Student: The target is a bacterial DUF3108 domain-containing protein: MNALIALLLIAAGFSDPGIPNGEKVVYLGYDQGTTREIIHEVYDKGDHYYSIHKHIDTTRIVTKCWVRKSDFSTIRMIKDRSGRFQLGVESIEGGILVSDGFKDKQSMLKHEGRFYDRHTLIEAFRAFPFDDPGTIEFGFFESNVGTVITGACVYGGIHTIQTEIGDFRCHKLTLGFKSFIVKTLYKVVLAGRSFDFYYEVAEPHRMIYWTDNKDGYMKLIRIENEGE

The starting nanobody is: EVQLLESGGGEVQPGGSLRLSCAASGFTMILYVMSWYRQAPGKQREWVSTIGILGNTDYAESVKGRFTISRDNAKNTLYLQMSSLRAEDTAVYYCATRLGFGLFLDSDDELYWGQGTLVTVKP

A model of the two together, with the target as the first chain:
């Protein structure tokens, strides 16, 4: 009993998979009847990774993410829409600093420990320990909710994903939530969507496919730089 | 279909009070962050107030202490109680929400807006 409980309490967390510096990939993104290319770049900055996600469409959404190498927890995220600041989320002593471009306001949420902003999940889930798979619970942050909730990264086995540039064997990860109340809210708010992430089995475990299992997806269409 | 319908606007003297309402349909209001925005003639739309899922409230500095946001989840209705009104508060007032846990979808970042209700504070 005690050894099994202790093992469950110290389950493996996210860890640095070694993302090549300057990796650049392009996804075809689809949402509500429209498509766009989405460019992802990742840079190794020594003690953290910096990634940038660019939507090539009229929204011109640009999301910049800084994550810790140790556990891929969020250091900072900045999101712009059409060249204008929309949202900032930053880890600070004692909590989370949220800068809201719609409100033109900063506020602080008290929070102990690490957290994972929704915009950094592609990077964080890439850090899943695929060689010892299980479920990882983590502090999930969505500014629209306004608090950190317990998310779960749930392993779903190996699947083949067909793309225009080839077939990829992938590890499947599903975003889940621990609380029954959050699960119920999730069903209603997301209209039954669920989120699956597919990471290539071959190192460096690039994300090949993401889907909300309804009408939204991102699928790899080009590797422009494998990085070093 | 998500719809937001504001009402309760009108003309008022300086120092007066008004209560705005926003009737929501197509979603359950308790599950969302709800906000009021306003747009004065010739100005950009600006944030006024927000009520969070947990009932926590927040206000723009220009209205803090004078305006109170609230909601009645049984009636699926958002309110803005405005008091000590000033000429500068003259604007079209909109209620707004953002639906859902967006991860990477563009539509998750859109605000859904009502039609607006005009508040005029006489000089």
């Amino acid at each position: 009993m005690n050894a099994l409980i202790a093992l469950l309490l110290i389950a493996a967390g996210f860890s640095d998979p070694g993302i090549p510096n300057g990796e650049k990939v392009v996804y075809l993104g689809y949402d509500q009847g429209t498509t766009r290319e989405i460019i992802h770049e990742v840079y190794d900055k020594g003690d953290h990774y910096y990634s940038i996600h660019k939507h090539i469409d009229t929204t011109r959404i640009v999301t910049k993410c800084w994550v810790r190498k140790s556990d891929f927890s969020t250091i900072r995220m900045i999101k712009d829409r059409s060249g204008r600041f929309q949202l900032g989320v930053e880890s600070i002593e004692g909590g989370i600093l949220v800068s809201d471009g719609f409100k033109d306001k900063q506020s602080m949420l008290k929070h102990e420990g690490r957290f994972y902003d929704r915009h950094t999940l592609i990077e964080a889930f890439r850090a899943f320990p695929f060689d010892d798979p299980g479920t990882i619970e983590f502090g999930f942050f969505e500014s629209n909710v306004g608090t950190v909730i317990t998310g779960a990264c749930v392993y779903g086995g190996i699947h083949t994903i067909q793309t225009e540039i080839g077939d990829f064997r992938c590890h499947k990860l599903t975003l889940g939530f621990k609380s029954f109340i959050v699960k119920t809210l999730y069903k209603v708010v997301l209209a039954g969507r669920s989120f699956d992430f597919y990471y290539e089995v071959a190192e460096p475990h690039r994300m090949i496919y993401w889907t909300d299992n309804k009408d939204g997806y991102m699928k790899l269409i080009r590797i422009e730089n494998e990085g070093e | 279909e998500v719809q937001l319908l504001e009402s309760g606007g009108g003309e008022v003297q300086p120092g007066g009070s008004l209560r705005l309402s926003c009737a929501a349909s197509g979603f359950t209001m308790i599950l969302y962050v709800m906000s009021w925005y306003r747009q004065a003639p010739g100005k950009q739309r600006e944030w006024v107030s927000t009520i969070g899922i947990l009932g926590n409230t927040d206000y723009a500095e220009s209205v803090k202490g004078r305006f109170t946001i609230s909601r009645d989840n049984a009636k699926n209705t958002l309110y803005l109680q405005m008091s000590s009104l000033r000429a500068e508060d003259t604007a079209v007032y909109y209620c707004a929400t953002r639906l859902g846990f967006g991860l990477f979808l563009d539509s998750d970042d859109e605000l859904y807006w009502g039609q607006g209700t005009l508040v005029t504070v006489k000089p």

Tutor: All structures and binding outcomes here are computed predictions, not measurements.

Student: Numbering sequentially along each chain, tell me whether the binder substitutions G102K+L105K+S107L affect binding.

Tutor: They don't appear to in the prediction, so the start remains the running best. K105 trades leucine's packing against target W210 and G216 for salt bridges to target D31, D212 and D215. L107 loses serine's hydrogen bonds to target D31, and K102 adds little. Gains and losses may cancel.

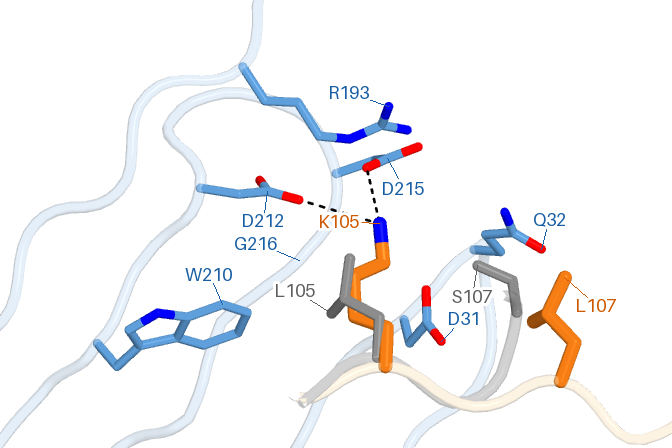
L105K and S107L near target D31, W210, D212 and D215, with old side chains gray, new ones orange and target residues blue. Here and below, any dashes link polar atoms that lie close in one sampled model; the discussion ignores those that don't recur across predictions.

Student: Following V33T+F101V+F104M, how does the binder compare with the running best?

Tutor: It is predicted to bind comparably, so the start stays. M104 keeps target I122, F197 and W210 but loses H119 and M218. Position 101 moves from target Y186 and L190 to V189 and R193, while position 33 remains peripheral. Staying hydrophobic at 101 and 104 may suffice in this pose.

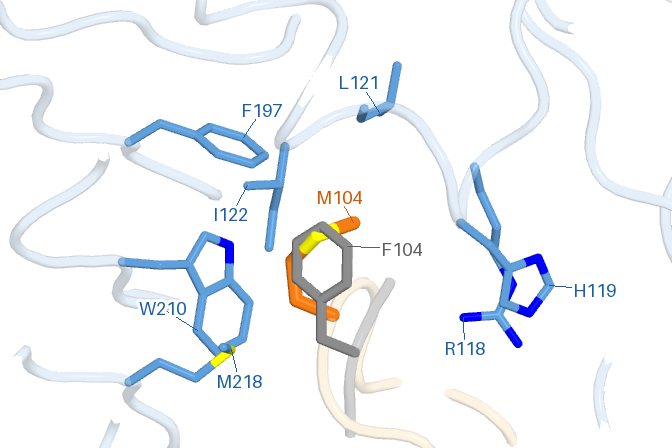
F104M among target H119, I122, F197, W210 and M218.

Student: Would ordering G52L+G102P give me a better binder?

Tutor: Yes, a far better one by prediction, and it becomes the running best. P102 rests against target V189, where glycine had no stable contact, and L52 skims target residues 143–146. The pose shifts, and binder I53 gains a backbone-to-backbone hydrogen bond with target N144. Replacing flexible glycines may steady the loops, though neither substitution can be credited alone.

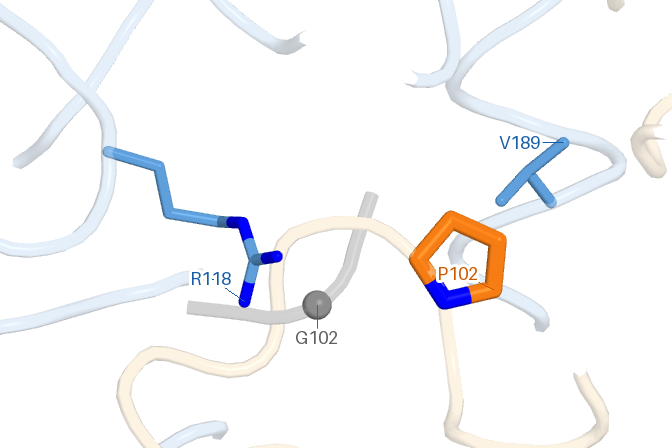
G102P with target R118 and V189.

Student: True or false: relative to the running best, L99K+L103G+E110R would favor binding.

Tutor: True, as modelled, and all three carry forward. G103 gives up leucine's contacts with target F140, E142 and F195 but hydrogen-bonds through its backbone to target R118. The pose shifts again: binder F101 reaches target F140, and the backbones of binder K99 and G100 bond to target N144. This rearrangement may outweigh losing E110's salt bridge to target R84.

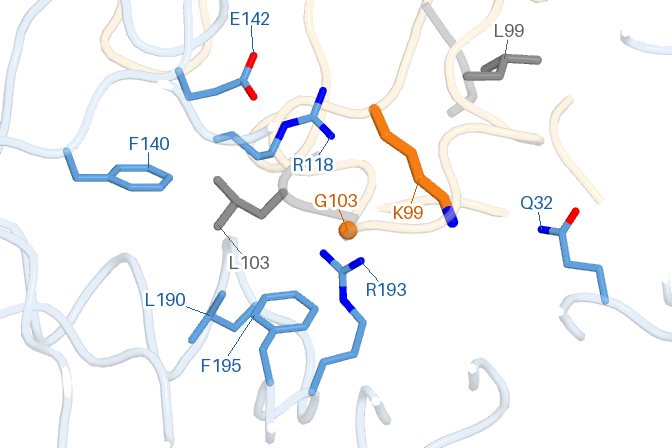
L103G and L99K near target R118, F140, E142, R193 and F195.

Student: Tell me whether F104Y+D109N affects binding.

Tutor: It seems to: predicted binding weakens, so both are dropped. Binder F104 sits among target R118, L121, L175, F195, F197 and W210, whereas tyrosine contacts only target I122 and W210. N109 keeps its hydrogen bonds to target Q86 but loses the salt bridges to target K79 and R118. A hydroxyl in a greasy pocket and the missing charge are both plausible costs.

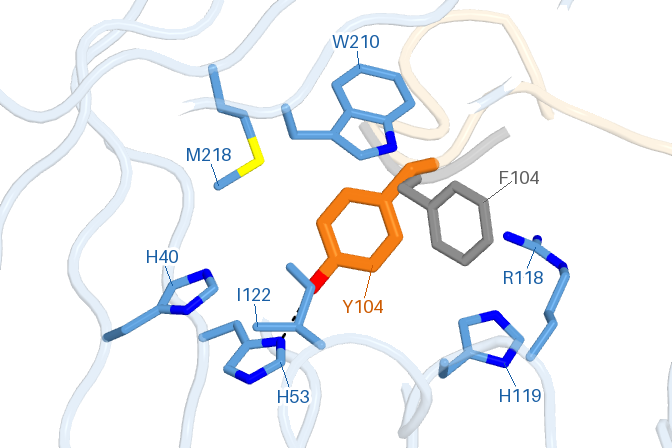
F104Y beside target R118, H119, I122 and W210.

Student: Following L31T+T50Y+L105I, how does the binder compare?

Tutor: It is predicted to bind far worse, and the running best stays. I105 keeps target W210 and M218 but loses D31, G216 and a backbone hydrogen bond to target H55. T31 loses target V188, while Y50 adds a hydrogen bond to target K103. Isoleucine's branching near the backbone may fit poorly, but its effect isn't isolated.

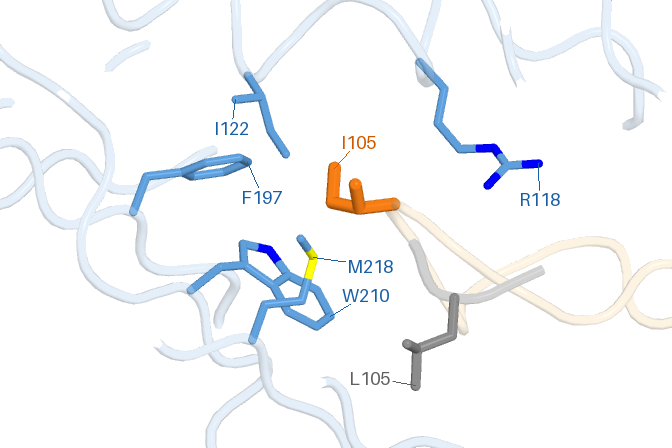
L105I near target W210 and M218, with the old binder laid onto the new pose.

Student: Would ordering Y59M+F104I give me a better binder?

Tutor: No, the prediction is a worse binder, so neither is kept. Either residue at 59 only grazes target K105. I104 retains target F197 and W210 and adds I122, but loses R118, L121, L175 and F195, suggesting that it fills the pocket less well than phenylalanine.

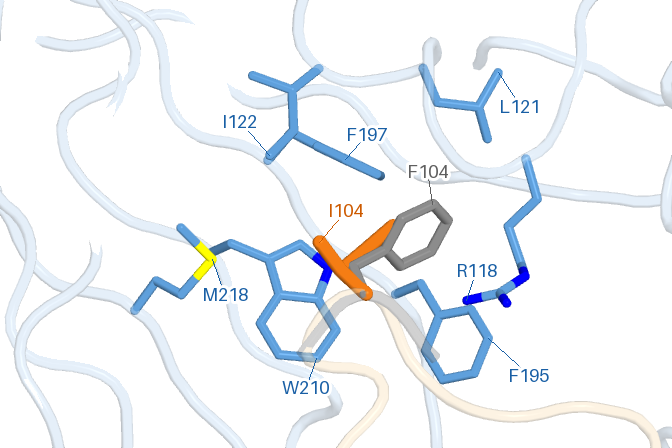
F104I among target L121, I122, F195, F197 and W210.

Student: True or false: L54W+G100A would favor binding.

Tutor: False; it is expected to disfavor binding and is set aside. W54 extends from target V145 to I181 and L185, but A100 loses glycine's backbone hydrogen bond to target N144. Binder I53 loses its bond there too, and the added packing apparently cannot compensate.

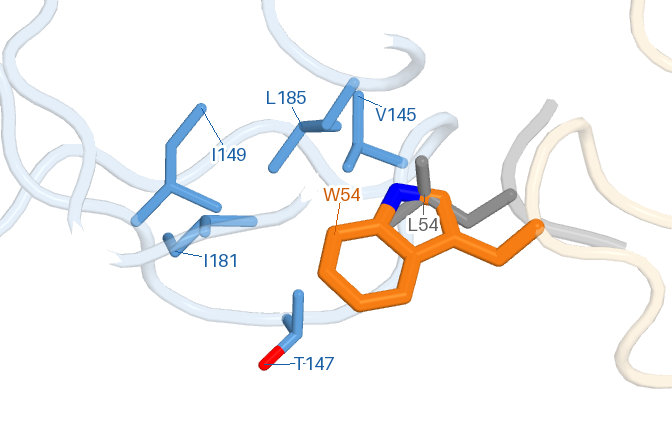
L54W beside target V145, I181 and L185.

Student: Tell me whether D108S affects binding.

Tutor: It seems to: modelled binding weakens, so aspartate stays. D108 lies against target Q32 and hydrogen-bonds to it, whereas the shorter serine only brushes target D31 and Q32. Losing that polar contact is a likely cause.

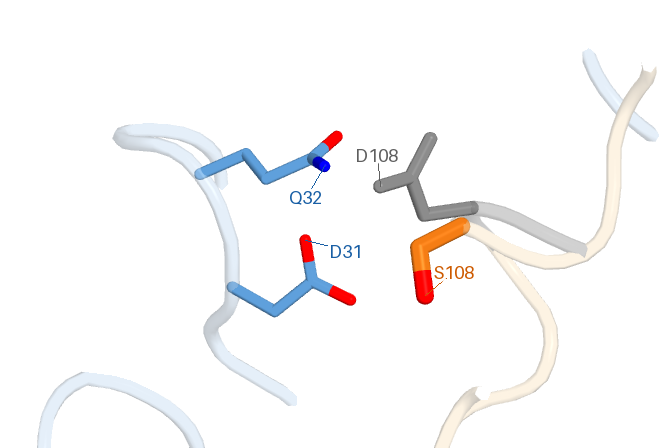
D108S with target D31 and Q32.

Student: Following K99Q+D106H, how does the binder compare?

Tutor: Its predicted binding is far worse, and both are discarded. H106 loses aspartate's salt bridges to target K79 and R118 and its backbone bond to target R81. Q99 loses the backbone bond to target N144. That basic patch probably prefers a carboxylate, though either substitution could contribute.

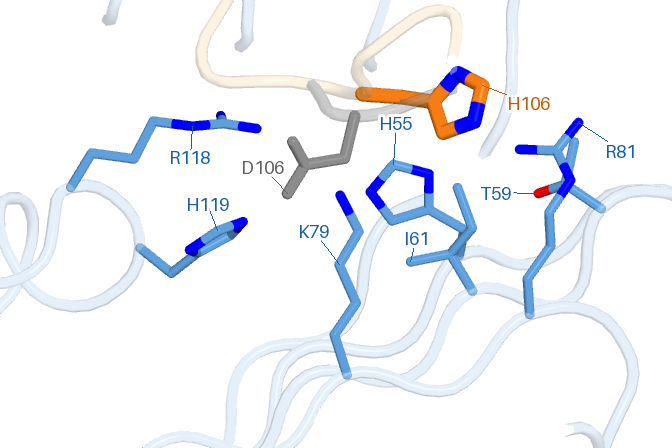
D106H near target H55, K79, R81 and R118.

Student: Would ordering D58R+G100F give me a better binder?

Tutor: No, a worse one is expected, so the running best holds. R58 forfeits salt bridges to target K103 and K105. F100 keeps its backbone bond to target N144 and adds packing around target Y186 and V189, but binder I53 and K99 lose their bonds to that asparagine. Charge reversal, crowding or both may be responsible.

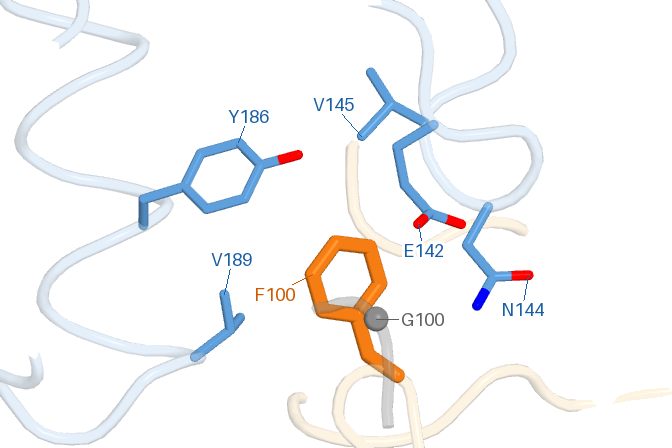
G100F among target E142, N144, V145, Y186 and V189.

Student: True or false: R98T+P102M+L111F would favor binding.

Tutor: False; it is predicted to disfavor binding strongly and isn't kept. T98 loses arginine's contact with target F102 and hydrogen bond to target N144. Binder M102 still meets target R118, and binder F111 still meets target F102. Arginine's reach and proline's rigidity may both be missed.

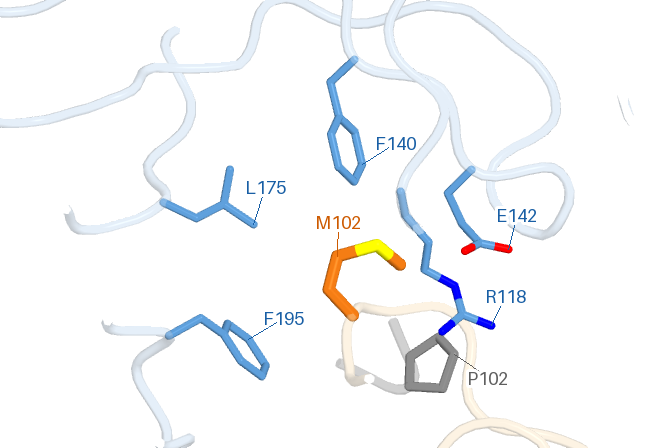
P102M near target R118 and F140, with the old binder laid onto the new pose.

Student: Tell me whether D108P affects binding.

Tutor: It seems to: computed binding weakens greatly, so D108 remains. Proline exchanges the hydrogen bond to target Q32 for packing against target T59 and I61, while binder I30, I53 and P102 lose contacts. Its constrained backbone may distort the loop, which could explain why it costs more than serine.

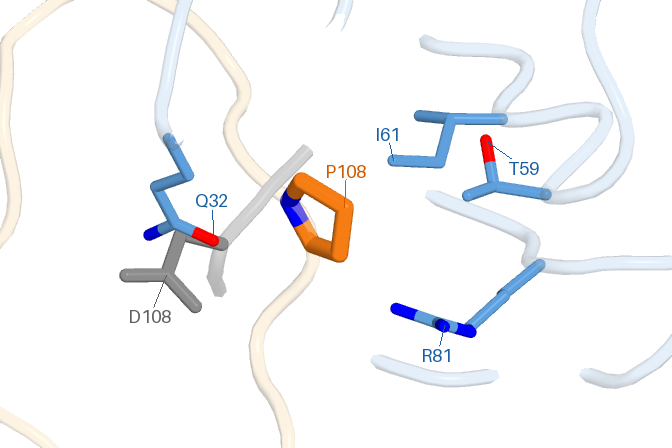
D108P with target Q32, T59, I61 and R81.

Student: Following L31A, how does the binder compare?

Tutor: It is predicted to bind better and becomes the running best. Alanine touches target V188 and V189, as leucine does. Binder I30 gains target L185, and binder F101 swaps target V189 for Y186. The smaller side chain may let its neighbours settle against this helix.

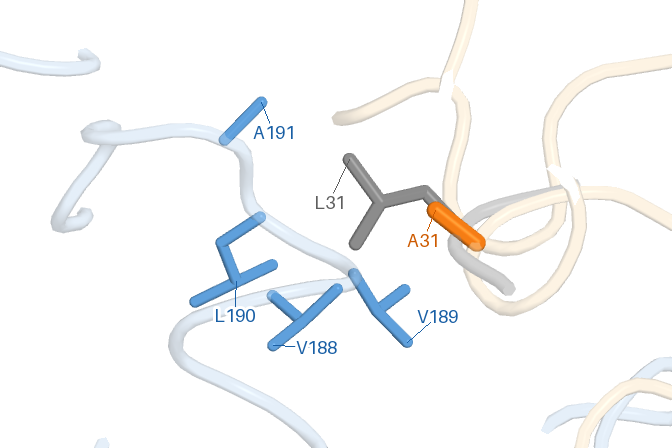
L31A beside target V188 and V189.

Student: Would ordering T50W+L54F+D109Q give me a better binder?

Tutor: No, it is modelled as worse, so none carries forward. W50 adds contact with target D100, and F54 with target V182 and Y186. However, Q109 loses the salt bridge to target K79 and the backbone bond to target R81. As with D109N, the lost charge may matter.

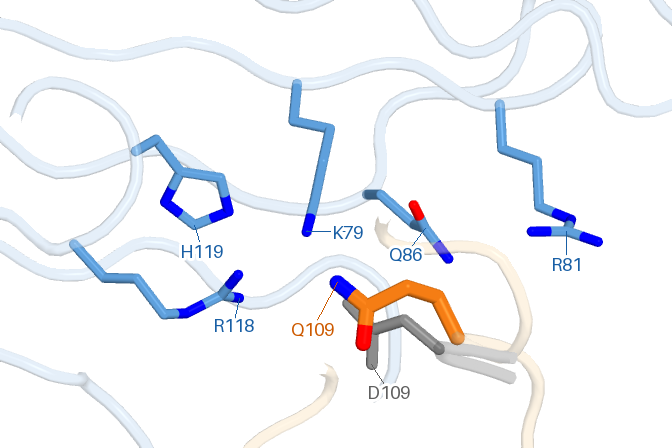
D109Q near target K79, R81 and Q86.

Student: True or false: T28I+M29F+N56K would favor binding.

Tutor: False; predicted binding weakens, leaving the running best unchanged. K56 gains a hydrogen bond to the backbone of target G146, position 28 stays marginal, and 29 still has no stable contact. Binder A31, I53 and F101 lose some hydrophobic packing, but the substituted residues' contacts don't explain why.

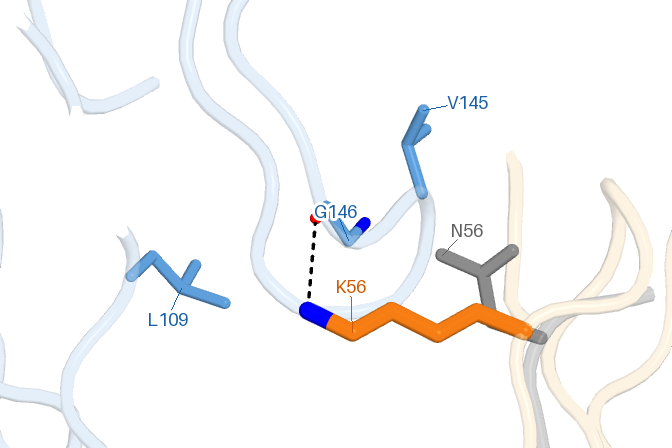
N56K beside target V145 and G146.

Student: Which design is best overall?

Tutor: The one carrying L31A+G52L+L99K+G102P+L103G+E110R, predicted to bind far better than the start, with a confidently modelled interface: EVQLLESGGGEVQPGGSLRLSCAASGFTMIAYVMSWYRQAPGKQREWVSTILILGNTDYAESVKGRFTISRDNAKNTLYLQMSSLRAEDTAVYYCATRKGFPGFLDSDDRLYWGQGTLVTVKP

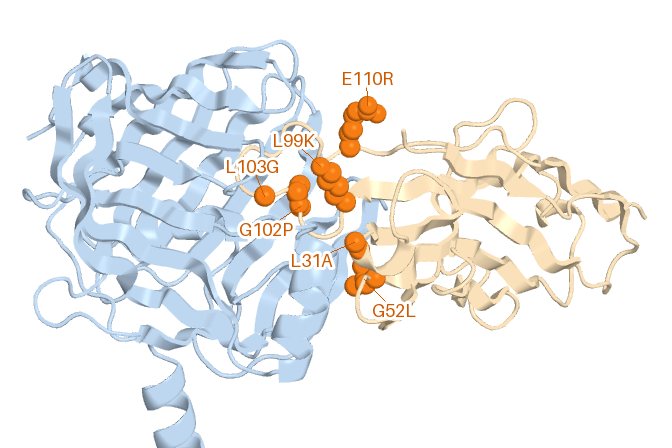
The final complex, with the target pale blue, the binder pale orange and side chains that differ from the start as orange spheres.

Student: What does this target want from a binder?

Tutor: The predictions favor a CDR3 with a hydrophobic core followed by acidic residues. Binder F101 lies against target F140, Y186 and L190, binder F104 fills the pocket around target F195, F197 and W210, and binder L105 covers target W210 and M218. Proline at 102 and glycine at 103 appear to suit this arrangement. Aspartates at 106 and 109 pair with the target's basic patch around K79, while aspartate at 108 beats serine and proline.

Around that core, they favor a small residue at 31, leucine at 52, an acid at 58 facing target K103 and K105, arginine at 98, and backbone hydrogen bonds from binder 53, 99 and 100 to target N144.

They disfavor removing those acids, enlarging G100 or, in the final pose, putting tyrosine or isoleucine at 104 or isoleucine at 105. Variants with added aromatic bulk at 50 or 54 also fare worse, despite new contacts. Only positions 31 and 108 are varied alone, so the other preferences are inferred from combined substitutions.